The target is a putative acetyltransferase from Ekhidna.

Target sequence: MITIKEAKVDDVDEIIDLFESTVKAVNKKDYSPEQIAVWTSAKDQNIWSEKVKSQNFYLAKIGNEIVGFSSIDNSGYLDFMYVHKDFQGHGIAKSLLNQIELKARELELTKIHSSVSSTAQPFFKSQGFEVYDQEHKNINDIAFTNALMQKVL

Starting minibinder sequence: MSERERDRAALRTVLEFLAKVYHGEDYSDEDYATAASAVVDLFEQGDPELAEFAASLMTRAVAFREAGFFLSGRDQFRVLERLDEVGSR

The predicted pose of the binder on its target:
Amino acid sequence: MITIKEAKVDDVDEIIDLFESTVKAVNKKDYSPEQIAVWTSAKDQNIWSEKVKSQNFYLAKIGNEIVGFSSIDNSGYLDFMYVHKDFQGHGIAKSLLNQIELKARELELTKIHSSVSSTAQPFFKSQGFEVYDQEHKNINDIAFTNALMQKVL
Amino acid sequence: MSERERDRAALRTVLEFLAKVYHGEDYSDEDYATAASAVVDLFEQGDPELAEFAASLMTRAVAFREAGFFLSGRDQFRVLERLDEVGSR
Repeated sequence: MITIKEAKVDDVDEIIDLFESTVKAVNKKDYSPEQIAVWTSAKDQNIWSEKVKSQNFYLAKIGNEIVGFSSIDNSGYLDFMYVHKDFQGHGIAKSLLNQIELKARELELTKIHSSVSSTAQPFFKSQGFEVYDQEHKNINDIAFTNALMQKVL
Repeated sequence: MSERERDRAALRTVLEFLAKVYHGEDYSDEDYATAASAVVDLFEQGDPELAEFAASLMTRAVAFREAGFFLSGRDQFRVLERLDEVGSR
């Protein structure tokens, strides 16, 4: 049974723990404990706390375990989407997005939007988002490009 | 090689890897190892603030690609902009 719960500041430590355990599980190189600690530094904790405080965050849980989360700000910008890899195909992303859409309608928004990497575009298309523009950033002559995608409610 | 030139070379190595991950291109274990080594070099001998942002970007990119964390372009571009500011000093 998937339950959706609004995240509070008290949940930030659990979200950080999930992120850190995920990073450790996918890290293909051994870094020193000091270098790993910098990757999960207080800056990451402050960033997550600021996001939870300033956005509408939702947790997907099975029993007591967080298996996913997602967020939308008050302008309708979808900032995060995570589904635990061992729980793919359980409808978690759809359940989170349904809650995001409900919140957007409560805010009287007419659309949800995000800046979406090439890798994430197939998922967003499957959920009814469409591309309406692109954005670009160049750093050191290396281009980074995202699709601006939206879903009309 | 000057300290600035060394830091910019390490930064370019990290950014080339990040572009592969960000755009959904395949990358090898060697691609990852090279970028990770550049981050370590920045921590050990380079600008510590630059090292911190580079490590944060690599961690986020790998978490996104390997574990399904979607981070919007607003979050990614914010960190890239800070990296650009530090690297331009």

Every structure and binding effect described here is computed, not measured.

Is it true that F70→A would leave predicted binding unaffected? F70 sits in a binder loop, with its ring nestled among the target's L78, F80, M81, V116, A120 and F124 and its backbone hydrogen bonded to that of M81. No, binding is predicted to drop, and the starting design remains the running best. The variant cannot be placed on the target reliably, so its contacts are unknown. Alanine's lone methyl group is probably too small to fill this hydrophobic pocket.

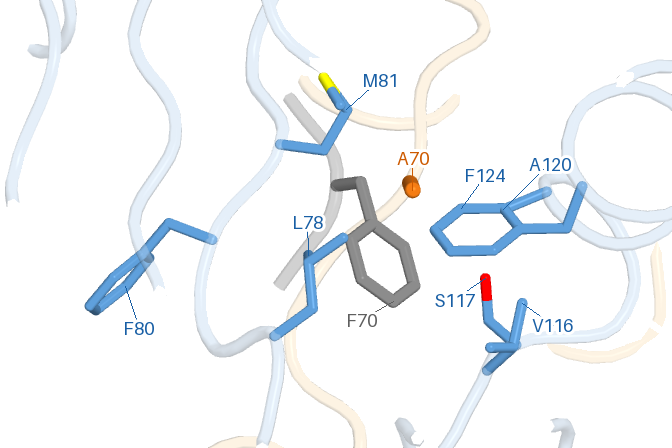
F70→A, with the old side chain in gray, the new one in orange, and target residues including L78, F80, M81 and F124 in blue. These views use one predicted model apiece and draw its polar contacts as dashes; a bond that most other predictions lack is treated as absent in the text.

Do L18→F and V21→L together weaken or strengthen the modelled association? Both lie in the binder's first helix, where L18 rests on the target's F144 and V21 grazes its T119. They do neither in the prediction, so they are set aside. F18 still meets target F144, and L21 finds no lasting partner. Trading one hydrophobic side chain for another seems to preserve what matters here.

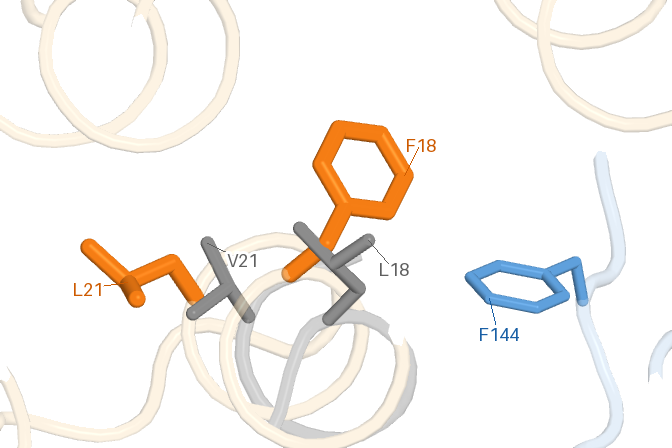
The L18→F and V21→L variant, shown with target F144.

How does E16→R look for binding? E16, also in the first helix, lies against the target's I142. Very promising: predicted binding improves greatly, and this becomes the running best. R16 touches the same isoleucine and a few contacts elsewhere disappear, so the contacts do not explain the gain. One possibility is electrostatic, since the target's preceding residue, D141, is acidic and may prefer a positive neighbor.

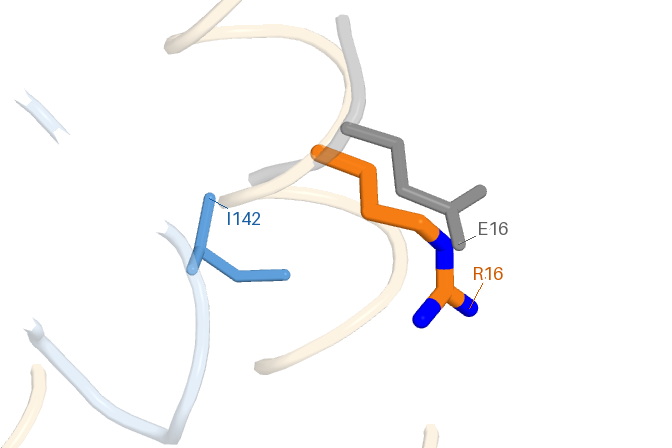
E16→R beside target I142.

Would D75→S disrupt predicted binding? In the binder's fourth helix, D75 forms a salt bridge with the target's K51 but also sits near its negatively charged D79. Yes, computed binding suffers, and the edit is dropped. S75 hydrogen bonds to target D79, while the binder's L15, T59 and F64 each lose a contact. Relieving the repulsion may not make up for giving up the link to K51.

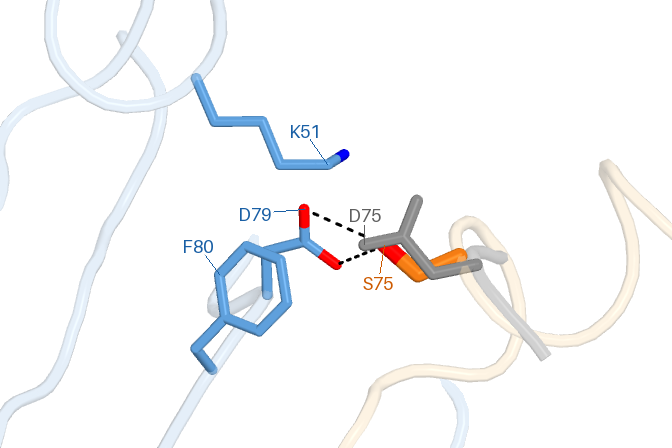
D75→S with target K51, D79 and F80.

Is it true that pairing A36→R with D75→S would leave predicted binding unaffected? A36, in the second helix, only brushes the target's Y31, and D75 still pairs with the target's K51. No, binding is predicted to rise, and both edits enter the running best. R36 lies against target Y31 and hydrogen bonds to the backbone of target D30, while S75 now bonds to both K51 and D79. Since the serine alone lost ground, the arginine appears to make the difference, probably by spanning a gap that alanine cannot.

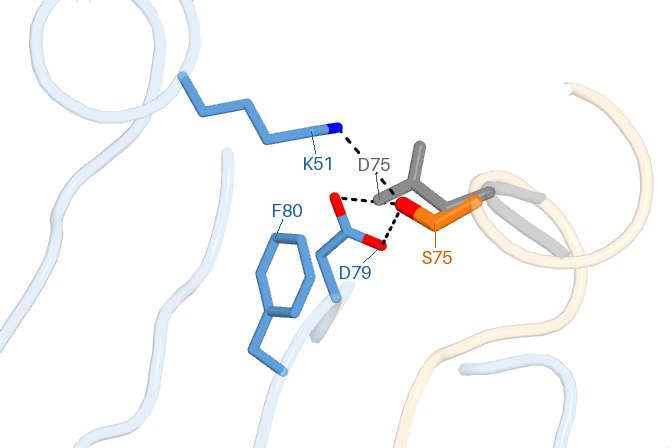
D75→S in the paired variant, with target K51, D79 and F80.

Does F43→S weaken or strengthen the modelled association? In the running best, this second-helix ring leans on the target's W39. It does neither, by the prediction, and F43 stays. Serine makes no steady contact, but the binder's E52 now meets W39, which may offset the missing ring.

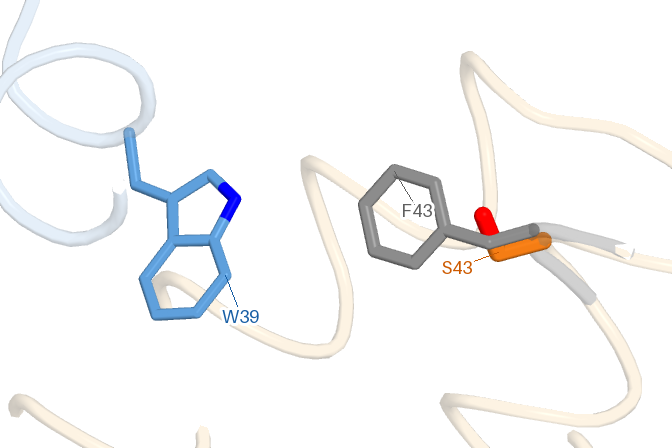
F43→S beside target W39.

How do H23→N and T59→D look for binding? H23, in the first helix, touches the target's F144 and hydrogen bonds to its S118 and the backbone of its T145. T59, in the third helix, sits against the target's N27, Y31 and W39. Unremarkable, with predicted binding about the same, so neither is adopted this round. N23 trades the F144 contact for a hydrogen bond to the backbone of target A143, and D59 touches only N27. A gain and a loss could be cancelling, or both edits could be neutral.

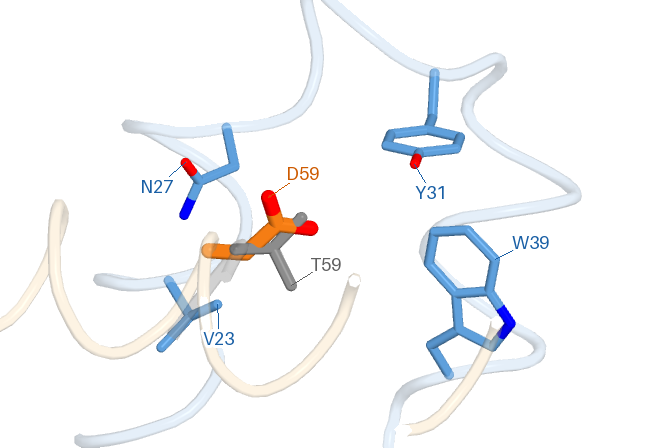
T59→D with target V23, N27, Y31 and W39.

Would G68→A disrupt predicted binding? G68 lies in the binder loop leading to F70 and just skims the target's M81 and Y82. Yes, binding is predicted to fall sharply, and glycine stays. A68 reaches target Q88, but its neighbor F69 loses contact with the target's own F69. Glycine can adopt backbone angles that other residues resist, so even an added methyl may distort this loop.

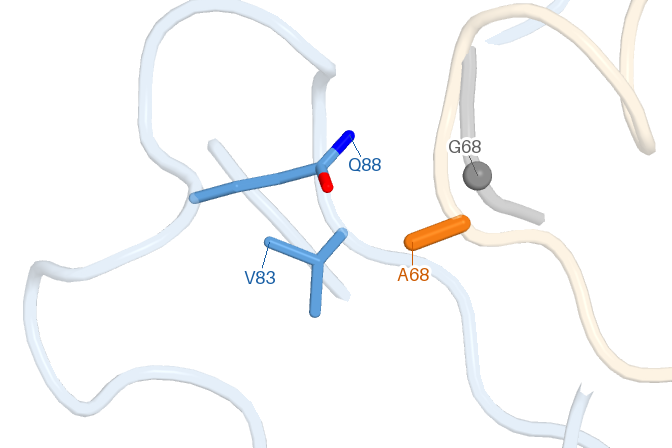
G68→A with target V83 and Q88.

Is it true that R8→E and E52→R would leave predicted binding unaffected? Both are peripheral: R8, in the first helix, grazes the target's N140, and E52, in the third, grazes its V38 and W39. No, computed binding drops, and the pair is discarded. E8 has no stable partner and R52 only brushes V38, so direct contacts say little. Either charge reversal could be acting at longer range.

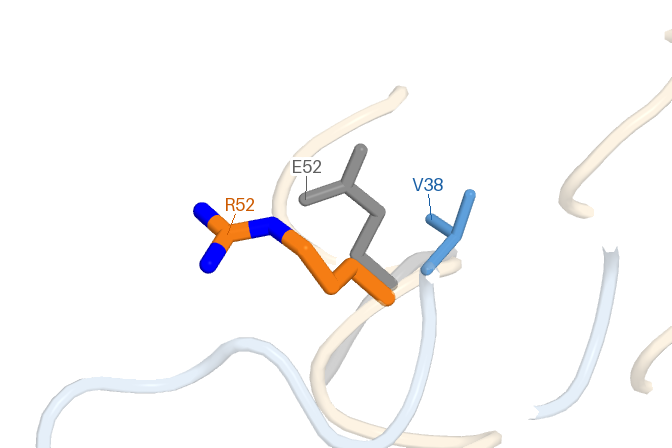
E52→R near target V38.

Do Y32→K, R74→V and L80→I weaken or strengthen the modelled association? Y32, in the second helix, hydrogen bonds to the target's D30. In the fourth helix, R74 forms a salt bridge with target D73 and lies along target Y77, while L80 meets target I139 and F144. They weaken it greatly in the prediction, and none is kept. K32 pairs with D30 but approaches the target's positive K29. V74 loses the salt bridge and shifts its side chain onto target D79 and S115, and I80 keeps leucine's partners. The lost bridge and new repulsion are plausible causes, though this round cannot separate the edits.

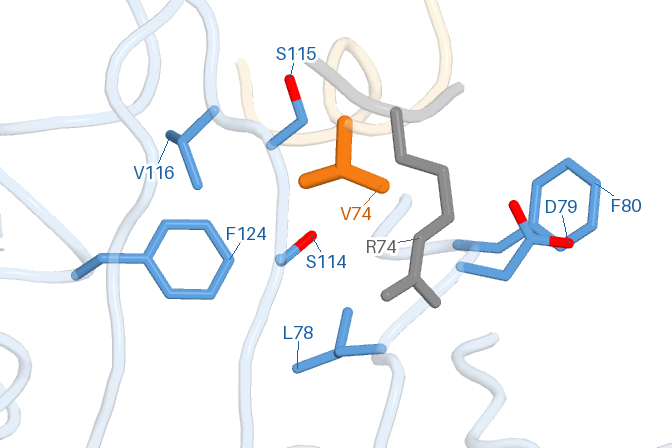
R74→V, with the old binder laid onto the new pose, near target residues including D79, F80 and S115.

How do E66→M and S72→L look for binding? E66, in the third helix, touches the target's V26. The loop residue S72 hydrogen bonds to the target's Y77 and D79 and pairs backbone to backbone with D79. Very poor: predicted binding deteriorates steeply, and the running best stands. M66 adds a contact with target T22, but L72 loses serine's hydrogen bonds and merely skims target S115. A bulky nonpolar group in this polar site is the likelier culprit, although neither edit is tested alone.

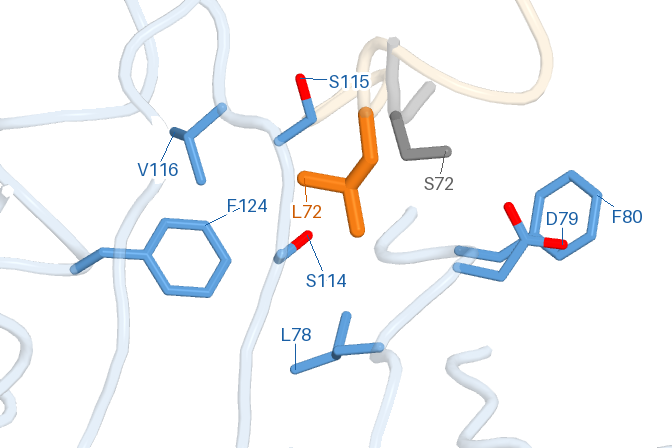
S72→L with target residues including L78, D79, F80 and S115.

Would H23→N, Y32→Q and Q76→M disrupt predicted binding? H23 contacts the target's S118, F144 and T145, Y32 bonds to its D30, and Q76, in the fourth helix, hydrogen bonds to its N146. No, they enhance computed binding, and all three join the running best. N23 again bonds to the backbone of target A143 and T145, Q32 preserves the bond to D30, and M76 hardly reaches N146. The binder's R36, V39 and V40 also settle against target W39. Asparagine's amide suits an exposed strand backbone, and the slimmer glutamine may let the second helix sit closer, but no single edit can claim the gain.

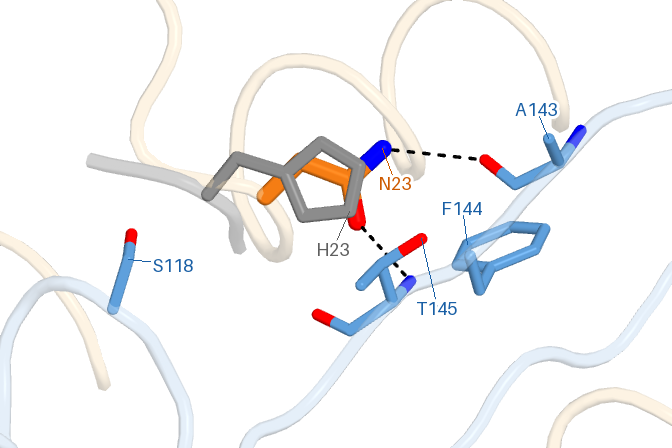
H23→N with target S118, A143, F144 and T145.

Is it true that R8→E by itself would leave predicted binding unaffected? In the running best, R8 has no consistent contact with the target. No, binding is predicted to drop a long way, so arginine stays. E8 has no partner either, yet the binder's R12 and L15 lose their hold on target N140 and I139, respectively. Together with the result at position 16 and the earlier pair containing R8→E, this suggests that this stretch of helix does better with positive charge.

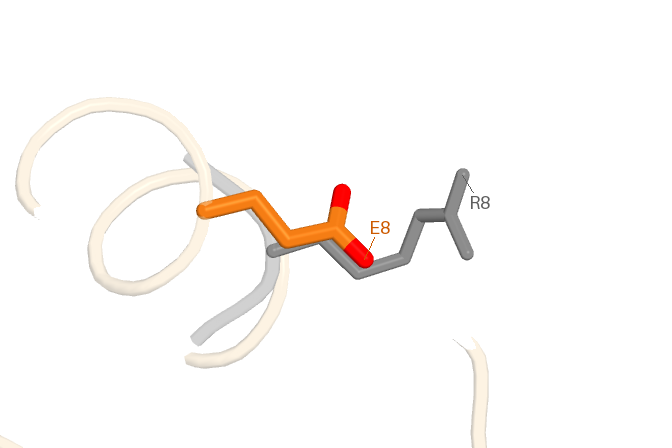
R8→E, with no target residue close enough to be drawn.

Does L18→R weaken or strengthen the modelled association? L18 rests on the ring of the target's F144. It weakens it severely in the prediction, and leucine is retained. R18 makes no lasting contact, and the binder's nearby L15 and R16 come away from target I142. Phenylalanine was tolerated here alongside V21→L, so the position seems to need a hydrophobic side chain, whatever positive charge offers elsewhere on the helix.

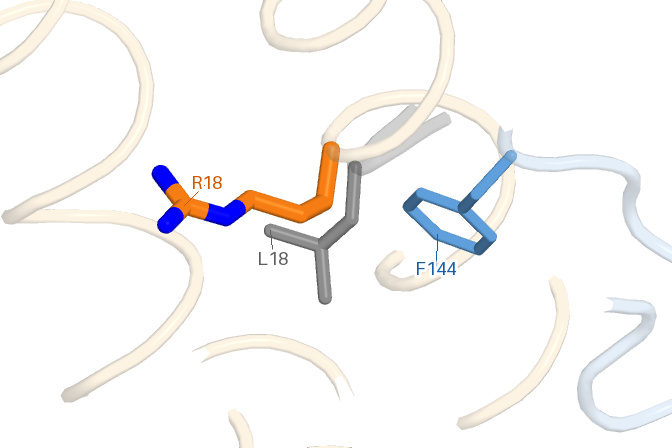
L18→R beside target F144.

How do Y22→N and R60→T look for binding? Y22, in the first helix, lies against the target's F144, and R60, in the third, against its F19. Poor: predicted binding deteriorates, and both edits are left behind. N22 keeps the F144 contact and adds hydrogen bonds to target S118, T145 and N146, while T60 loses touch with the target. The binder's R36 and V40 also part from target W39. New hydrogen bonds must replace bonds to water, so they may not repay the lost packing, though either edit could be responsible.

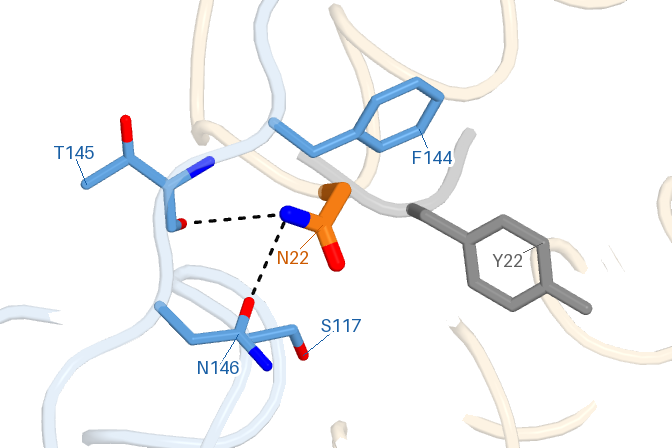
Y22→N with target S117, F144, T145 and N146.

Would F53→R, L71→M and L80→A disrupt predicted binding? F53, in the third helix, has no regular target contact, the loop's L71 touches target F80, and L80 rests on target I139 and F144. Yes, computed binding is badly disrupted, and none is carried forward. M71 still meets F80, R53 remains without a partner, and A80 only grazes I139. Shrinking L80 removes hydrophobic contact, and a charge at position 53 might unsettle the binder's own fold, but their shares are unknown.

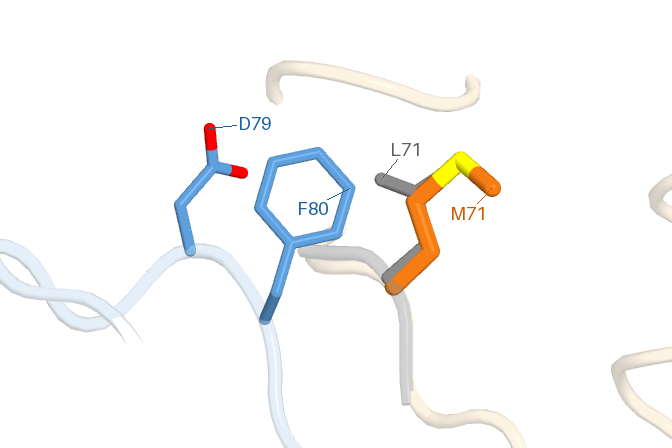
L71→M with target D79 and F80.

The best design overall comes from round twelve and carries E16→R, H23→N, Y32→Q, A36→R, D75→S and Q76→M. It is predicted to bind far better than the start, with a confidently modelled interface.

Final sequence: MSERERDRAALRTVLRFLAKVYNGEDYSDEDQATARSAVVDLFEQGDPELAEFAASLMTRAVAFREAGFFLSGRSMFRVLERLDEVGSR

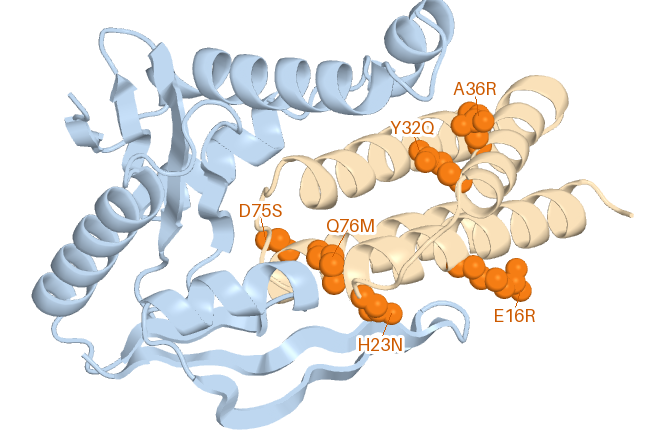
The whole final complex, with the target in pale blue, the binder in pale orange, and side chains that differ from the start as orange spheres.

The predictions favor a binder whose loop lies closely along the target's strands. That means glycine at 68, a large hydrophobic ring at 70 to fill the pocket around target M81 and F124, and probably a small hydrogen bonding residue at 72 facing target Y77 and D79. Arginine at 74 supplies a salt bridge to target D73, though its value is not tested alone.

At the target's I139, I142 and F144, the predictions favor hydrophobic cover from binder position 18, and probably from 22 and 80, with arginine rather than glutamate at 8 and 16. Asparagine fits at 23, where it bonds to the target backbone. Near the target's D30, Y31 and W39, they favor the reach of arginine at binder position 36, while the ring at 43 appears dispensable.

The changes to avoid, by these predictions, are adding bulk at binder position 68, shrinking 70, putting arginine at 18, making 8 or 16 acidic, and swapping D75 for serine without the accompanying R36. Leucine at 72, valine at 74 and alanine at 80 also deserve caution, since each belongs to a combination predicted to bind far worse.